# Changing a nanobody at the surface of FliW

The binder covered a patch of Paenibacillus flagellar assembly factor FliW where helices, a strand and loops brought hydrophobic side chains together with several glutamates. The binder was a nanobody, numbered here sequentially rather than by an antibody scheme. All structures and binding outcomes were computed predictions, and none was measured experimentally.

Target sequence: MIVQSTRFGEIDVSDEQLITFEAGIFGFETNRRYALLQLDNEDPTFHVLQSLSDADLAFVIAEPFLFEPAYEFELPKAISEQLEIKNEGDTQVFGIVSVRAKDNVTMNLKAPIILNKKRNKAAQIILESTNHPIRHSLIKGGA

Starting nanobody: DVQLVESGGGLVQPGGSLRLSCAASESAGLSYYMAWYRQGPGEQRELVAVINDDGLTKYADSVKGRFTISRDNAKNMVYLLMSNLRPEDTAVYYCNRKLFGPWGQGTQVTVSS

Predicted structure:
């Protein structure tokens, strides 16, 4: 499948890269289908969710555990059922990364994305029972 | 239901090494994220290391360069290789599935001269 991206141009993506958000991403609920891409072929830290229908819409994402190893939460049963999760080995977690300036890079730890890798189904959820920040800084120390 | 069984703890002198093992039941296997935590006497449980299914690892600052987490998905095993052990590493060590419960019984590591 050929996907148009303002950032990457034309991309040939396989079916294994296609992710469905039945409820979309908050603020973009009508964009439900995305291609999961690696941001840099030599650095697996960051990924991109590229909208299949809007070449200008993409989200930079990363696994929160790479930045906060102690990050944890209990996955709600309703979300597990919605995503058809049968095996905990298929459940991957991402946080949306926002770049507002060179020294202002944050991750939303309050509203993670949960991906069932076997079904290629995802949902963004809000962690109401925890005090995780929406704008968790990824920049250590400094300014 | 997943059961996690930790083993390999014991008494060791400072500077010594231990290899901890965590066996997950065959019915569920390992989760995408696996971690080791520890809890010392009178302390809160703290993260030691985490590994994802792709083999990416992160460590608590107190153990970086001394401990190595690894996983064998075919055997449903997670390991913690502990080197250059110090008295402050004395704790009960737990293997955990980050997003999914429950906790196992843990394995005691005691570092004493």
């Amino acid at each position: 499948m050929i996907v148009q991206s303002t950032r990457f141009g034309e991309i040939d993506v396989s079916d294994e890269q296609l992710i469905t958000f039945e409820a979309g991403i908050f603020g973009f609920e009508t964009n439900r289908r995305y291609a999961l891409l690696q941001l840099d072929n030599e650095d697996p830290t960051f990924h991109v969710l590229q909208s299949l229908s809007d070449a200008d819409l993409a989200f930079v994402i990363a696994e929160p555990f790479l930045f906060e190893p102690a990050y944890e939460f209990e996955l709600p049963k309703a979300i597990s059922e919605q995503l058809e999760i049968k095996n905990e080995g298929d459940t991957q977690v991402f946080g949306i990364v926002s770049v507002r300036a060179k020294d202002n890079v944050t991750m939303n730890l309050k509203a993670p994305i949960i991906l069932n890798k076997k079904r290629n189904k995802a949902a963004q959820i809000i962690l109401e029972s925890t005090n995780h920040p929406i704008r968790h800084s990824l920049i250590k120390g400094g300014a | 239901d997943v059961q996690l069984v930790e083993s390999g703890g014991g008494l060791v002198q400072p500077g010594g090494s231990l290899r901890l093992s965590c066996a997950a039941s065959e019915s569920a296997g390992l989760s995408y994220y696996m971690a080791w935590y520890r809890q010392g006497p009178g302390e809160q449980r703290e993260l030691v290391a985490v590994i994802n299914d792709d083999g990416l690892t992160k460590y608590a600052d107190s153990v970086k360069g001394r401990f190595t987490i690894s996983r064998d998905n075919a055997k449903n095993m997670v390991y913690l290789l502990m080197s250059n052990l110090r008295p402050e590493d004395t704790a009960v060590y737990y293997c955990n599935r980050k997003l999914f419960g429950p906790w196992g019984q843990g394995t005691q590591v005691t570092v004493s001269s």

The nanobody's CDR1 lay against target Glu63 and the stretch from Glu88 to Val93. CDR2 covered target Phe65, Leu66 and Pro69, while CDR3 reached Phe73 and Leu75. Each design changed the parent sequence, meaning the best one so far. All changes were in the nanobody.

## Design 1

Changing Leu56 to Ile, Lys58 to Arg and Phe100 to Trp was predicted to be beneficial. In CDR2, Ile56 only grazed target Leu66, but Arg58 kept lysine's packing on Leu66 and Pro69 and added a hydrogen bond to the Leu66 backbone. In CDR3, the larger Trp100 ring retained target Leu75, Glu88 and Thr91 and also reached Ile85. Either gain could have helped, and all three changes were carried forward.

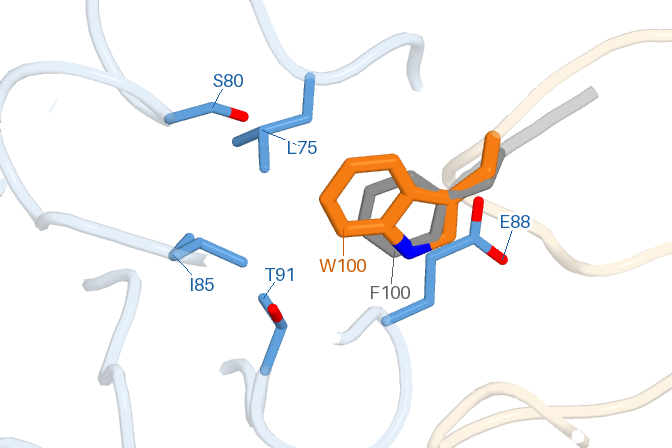
Phe100 to Trp is shown near target Leu75, Ile85, Glu88 and Thr91, with the old side chain gray, the new one orange and target residues blue. Dashes in these pictures mark polar contacts in a single prediction; the text goes by what most predictions agree on, which may be fewer bonds.

## Design 2

With Tyr32 changed to Gln and Tyr33 to Lys, the design scored far below the parent sequence. No reliable pose emerged. Tyr32 had rested on target Gly89, Thr91, Gln92 and Lys117, while Tyr33 had packed on Phe65 and hydrogen-bonded to Glu63 and the Val93 backbone. Flexible polar chains probably could not replace these broad CDR1 rings.

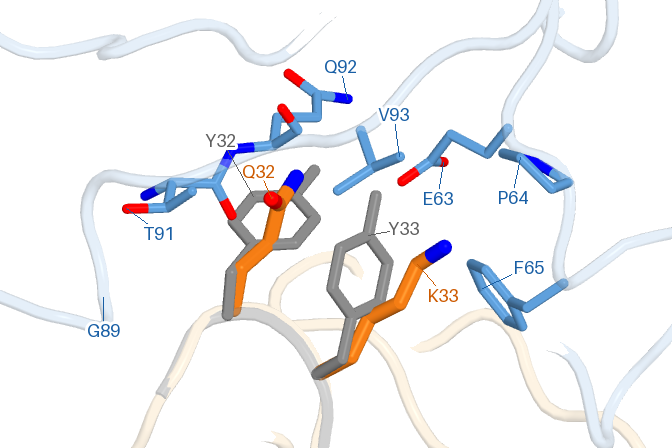
Tyr32 to Gln and Tyr33 to Lys are laid onto the earlier pose near target Glu63, Phe65, Gln92 and Val93.

## Design 3

Asn52 to Phe together with Arg97 to Lys was expected to reduce affinity sharply. The binder's placement became uncertain. Asn52 had hydrogen-bonded to target Glu63, which a phenyl ring cannot do. Arg97 had formed a salt bridge with target Glu88; lysine kept the charge but had a shorter reach.

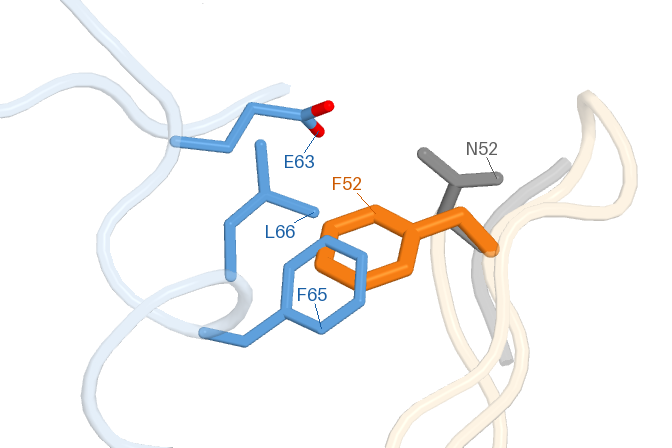
Asn52 to Phe is laid onto the earlier pose beside target Glu63, Phe65 and Leu66.

## Design 4

Changing Arg58 to Met and Lys98 to Thr was predicted to be very harmful. No convincing complex formed. Both original residues had hydrogen-bonded to the target backbone, Arg58 at Leu66 and Lys98 at Pro69 and Tyr71. Methionine's side chain cannot donate such a bond, and threonine was probably too short.

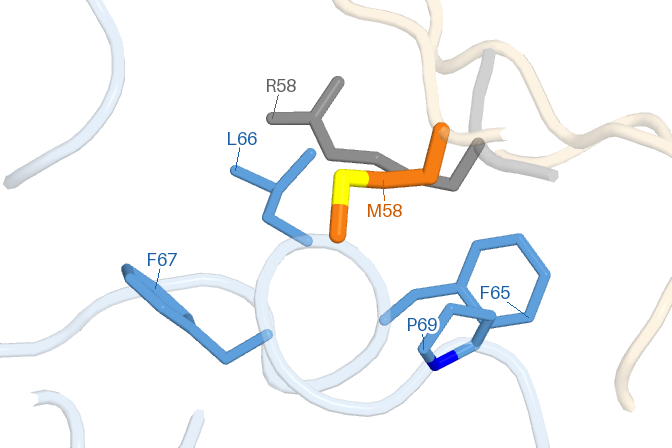
Arg58 to Met is shown beside target Phe65, Leu66 and Pro69.

## Design 5

The design carrying Ser31 to Gly and Thr57 to Ser scored above the parent sequence. Ser31 had packed on target Glu88, whereas Gly31 only brushed Glu88 and Gly89. Position 57 made no lasting contact in either form.

Elsewhere, binder Leu99 traded a backbone hydrogen bond with target Leu75 for one with Glu88 and gained packing on Glu88 and Thr91, while Trp100 left Thr91. The benefit may therefore have been indirect, through a resettling of CDR3. Both changes were kept.

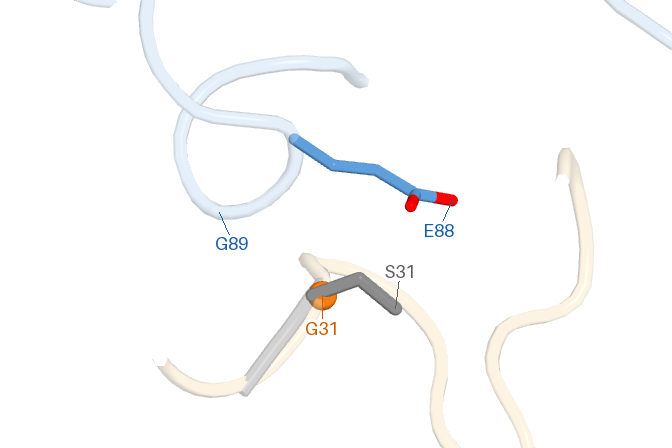
Ser31 to Gly is shown near target Glu88 and Gly89.

## Design 6

Tyr32 to Leu, Tyr33 to Met and Arg58 to Glu were together predicted to be strongly deleterious. The pose could not be trusted. Leucine and methionine offered hydrophobic surface without the tyrosine hydroxyls, and glutamate put a negative charge where Arg58 had donated a hydrogen bond to the target's Leu66 backbone.

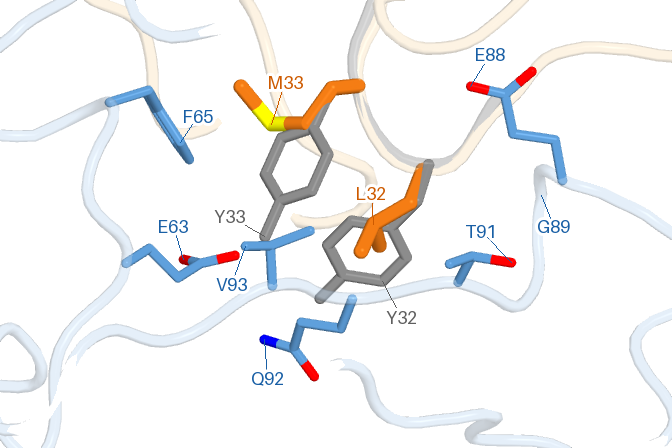
Tyr32 to Leu and Tyr33 to Met are laid onto the earlier pose near target Glu63, Phe65, Thr91 and Gln92.

## Design 7

A large drop in affinity was expected from Leu30 to Lys with Arg97 to Glu. Position 30 stayed at the fringe, near target Asn87 and Gly89. Glu97, however, placed a negative charge close to target Glu88, where arginine had packed, and binder Leu99 lost its hold on Glu88 too. Repulsion was a likely contributor.

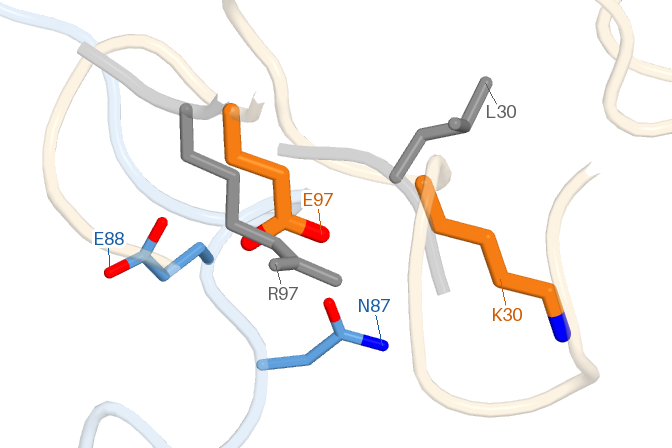
Leu30 to Lys and Arg97 to Glu are shown near target Asn87 and Glu88.

## Design 8

Combining Gly31 to Leu with Arg58 to Tyr scored far below the parent sequence. The prediction did not settle on a pose. Leucine may have crowded the space beside target Glu88 and Gly89, and a rigid tyrosine may have been unable to copy arginine's hydrogen bond to the Leu66 backbone.

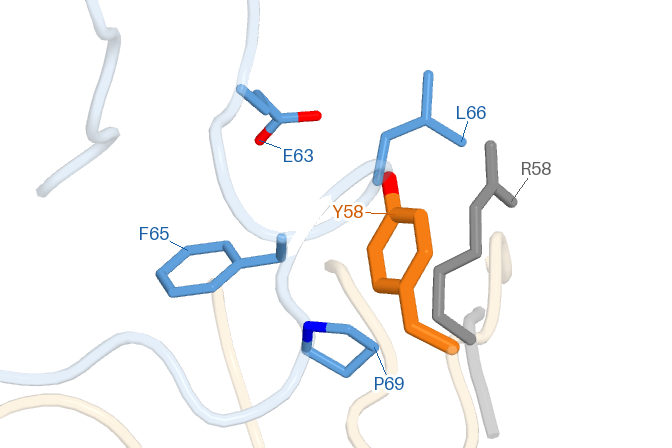
Arg58 to Tyr is shown with target Glu63, Phe65, Leu66 and Pro69.

## Design 9

Changing Leu30 to Ile, Tyr32 to Met and Lys98 to Glu was predicted to be severely harmful. No dependable pose was found. Position 30 had been peripheral, so suspicion fell more on the lost ring at 32 and the reversed charge at 98. Lys98 had formed a salt bridge with target Glu72, which a glutamate would tend to repel.

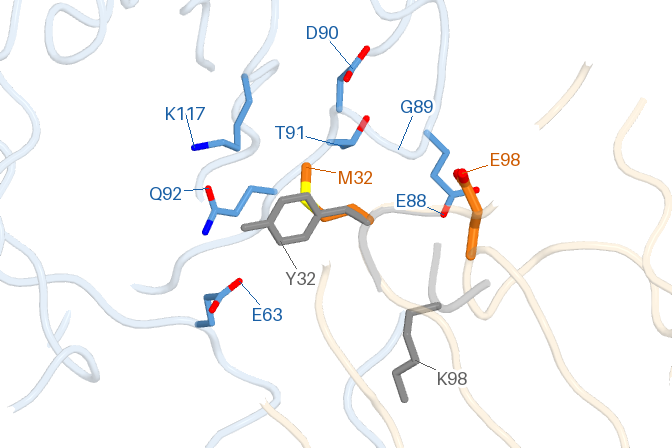
Tyr32 to Met and Lys98 to Glu are laid onto the earlier pose, with target Glu63, Glu88, Gln92 and Lys117 drawn.

## Design 10

Tyr32 to Trp, Arg97 to Asn and Leu99 to Ile were expected to reduce affinity. Trp32 kept tyrosine's packing but hydrogen-bonded to target Glu63 instead of Gln92, and Asn97 hydrogen-bonded to Glu88. Ile99 lost contact with target Glu88 and Val93, its backbone bonding to Leu75 instead. This partly undid the rearrangement in design 5, which may have mattered.

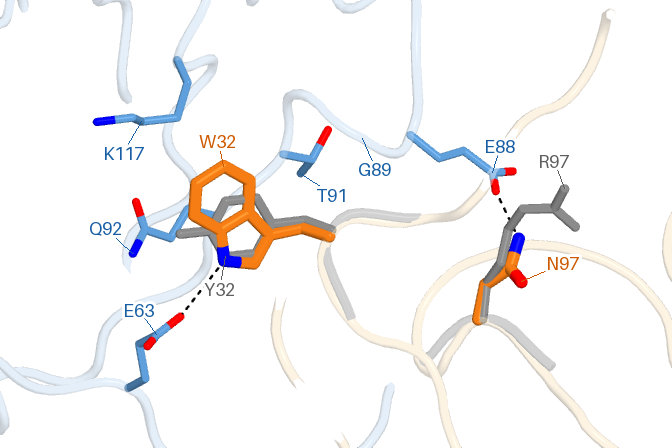
Tyr32 to Trp and Arg97 to Asn are shown near target Glu63, Glu88, Gln92 and Lys117.

## Design 11

The pairing of Tyr33 to Leu and Leu99 to Glu was predicted to be deleterious. Leu33 kept only the packing on target Phe65, giving up Glu63, Gln92 and Val93. Glu99 merely skimmed target Phe73, and its charge probably suited the space between Phe73, Glu88 and Val93 poorly. Binder Tyr32 also moved toward Glu63 and off Glu88, Gly89 and Thr91.

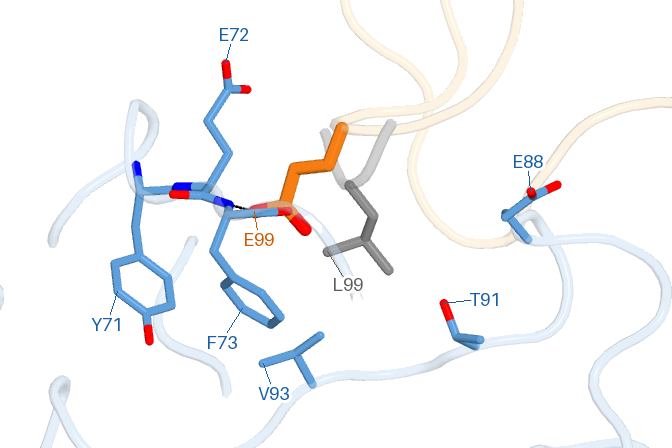
Leu99 to Glu is shown among target Glu72, Phe73, Glu88 and Val93.

## Design 12

Changing Tyr32 to His and Leu99 to Gly was expected to enhance affinity. The smaller His32 ring still packed on target Gln92 and Lys117, hydrogen-bonded to Glu63 and Lys117, and shifted its backbone bond from Glu88 to Gly89. Binder Asp53 gained a salt bridge with Lys117.

Gly99 gave up leucine's contacts, and Arg97 left target Glu88, but Trp100 now packed on Phe73 and hydrogen-bonded to its backbone. Removing the side chain at 99 may have made room for the tryptophan, as isoleucine and glutamate would not have. Both changes were carried forward, with their separate contributions unknown.

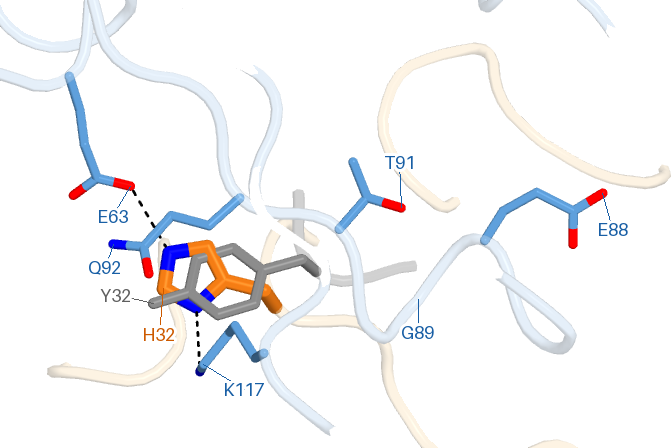
Tyr32 to His is shown near target Glu63, Gly89, Gln92 and Lys117.

## Design 13

Asn52 to Lys with Arg58 to Tyr scored far below the parent sequence. Lys52 turned a hydrogen bond with target Glu63 into a salt bridge, but Tyr58 lost both its packing and its hydrogen bond at Leu66, and binder Val50 came off Pro69. The new charge pair apparently did not compensate, perhaps because burying charges is itself costly.

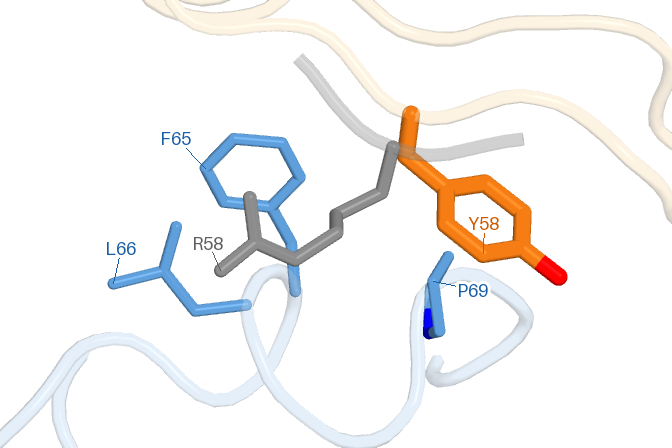
Arg58 to Tyr is shown beside target Phe65, Leu66 and Pro69.

## Design 14

Changing Tyr33 to Asn and Tyr59 to Pro was predicted to be highly deleterious. The binding pose became doubtful. Asparagine was probably too short to span target Glu63, Phe65 and Val93. Tyr59 had hardly met target Pro69, but proline could have distorted the binder's backbone next to Arg58.

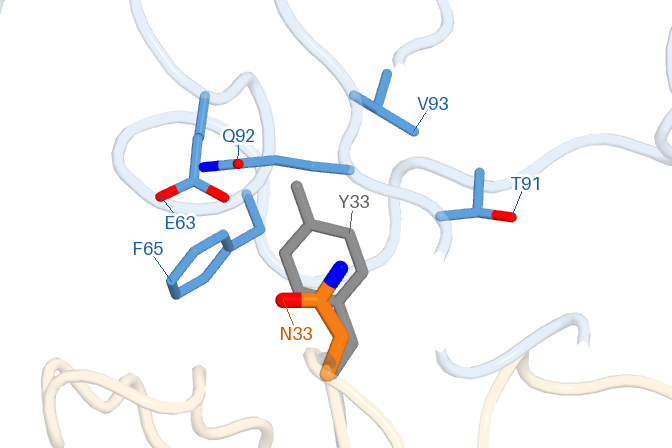
Tyr33 to Asn is laid onto the earlier pose near target Glu63, Phe65, Gln92 and Val93.

## Design 15

Affinity was expected to fall steeply with Ile56 to Thr, Arg58 to Leu and Arg97 to Ser. Thr56 loosened isoleucine's packing on target Phe65 and Leu66. Leu58 kept arginine's packing but lost the hydrogen bond to the Leu66 backbone. Position 97 only grazed target Gly89 before and after, so contacts could not explain any effect it had.

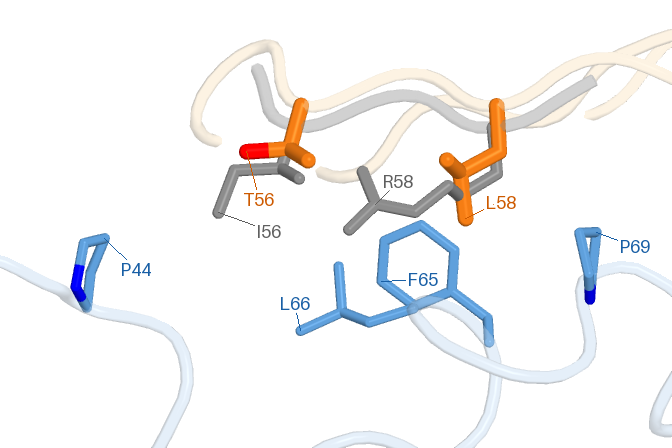
Ile56 to Thr and Arg58 to Leu are shown near target Phe65, Leu66 and Pro69.

## Design 16

Tyr33 to Leu combined with Arg58 to Lys was predicted to be harmful. Lys58 preserved arginine's packing and hydrogen bond, although binder Leu47 lost target Ala70. Leu33 again held only target Phe65, making the missing tyrosine contacts the likelier cause.

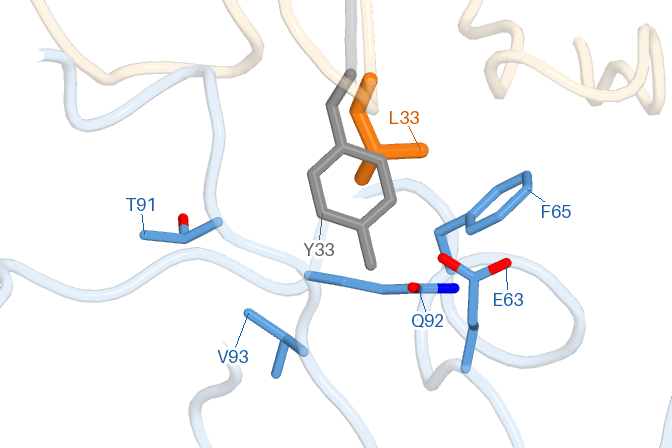
Tyr33 to Leu is shown with target Glu63, Phe65, Gln92 and Val93.

## The resulting nanobody

Design 12 was the best overall, scoring far above the start with a confidently predicted interface. It carried Gly31, His32, Ile56, Ser57, Arg58, Gly99 and Trp100.

Final sequence: DVQLVESGGGLVQPGGSLRLSCAASESAGLGHYMAWYRQGPGEQRELVAVINDDGISRYADSVKGRFTISRDNAKNMVYLLMSNLRPEDTAVYYCNRKGWGPWGQGTQVTVSS

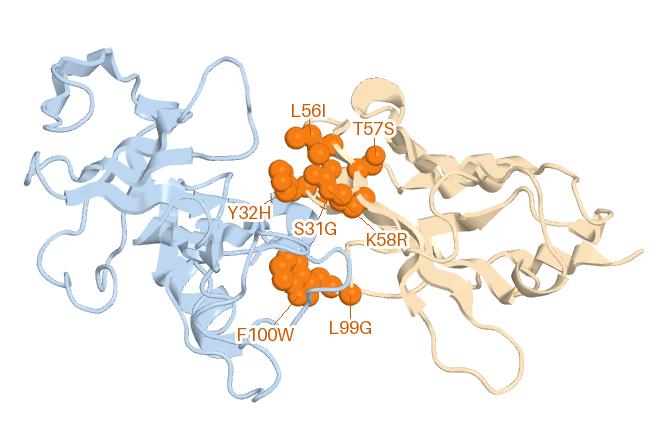
The final complex shows the target in pale blue and the binder in pale orange, with side chains that differ from the start as orange spheres.

## What the predictions favored

Because changes came in groups, these preferences were inferred. In CDR1, the predictions favored Tyr33 spanning target Glu63, Phe65 and Val93, and a ring at 32, with histidine linking Glu63 to Lys117. In CDR2, they favored a small polar Asn52 beside target Glu63, a hydrophobic residue at 56 on Phe65 and Leu66, and a long, positive side chain at 58 to reach the Leu66 backbone. In CDR3, they favored Lys98 by target Glu72 and the backbone of Pro69 and Tyr71, with Gly99 beside a Trp100 that covered Phe73, Thr91 and Val93.

The predictions argued against losing either CDR1 ring, enlarging position 52, and placing acids at 58 or 97 through 99. Every design that replaced Arg97 also scored lower, though its final contacts did not show why.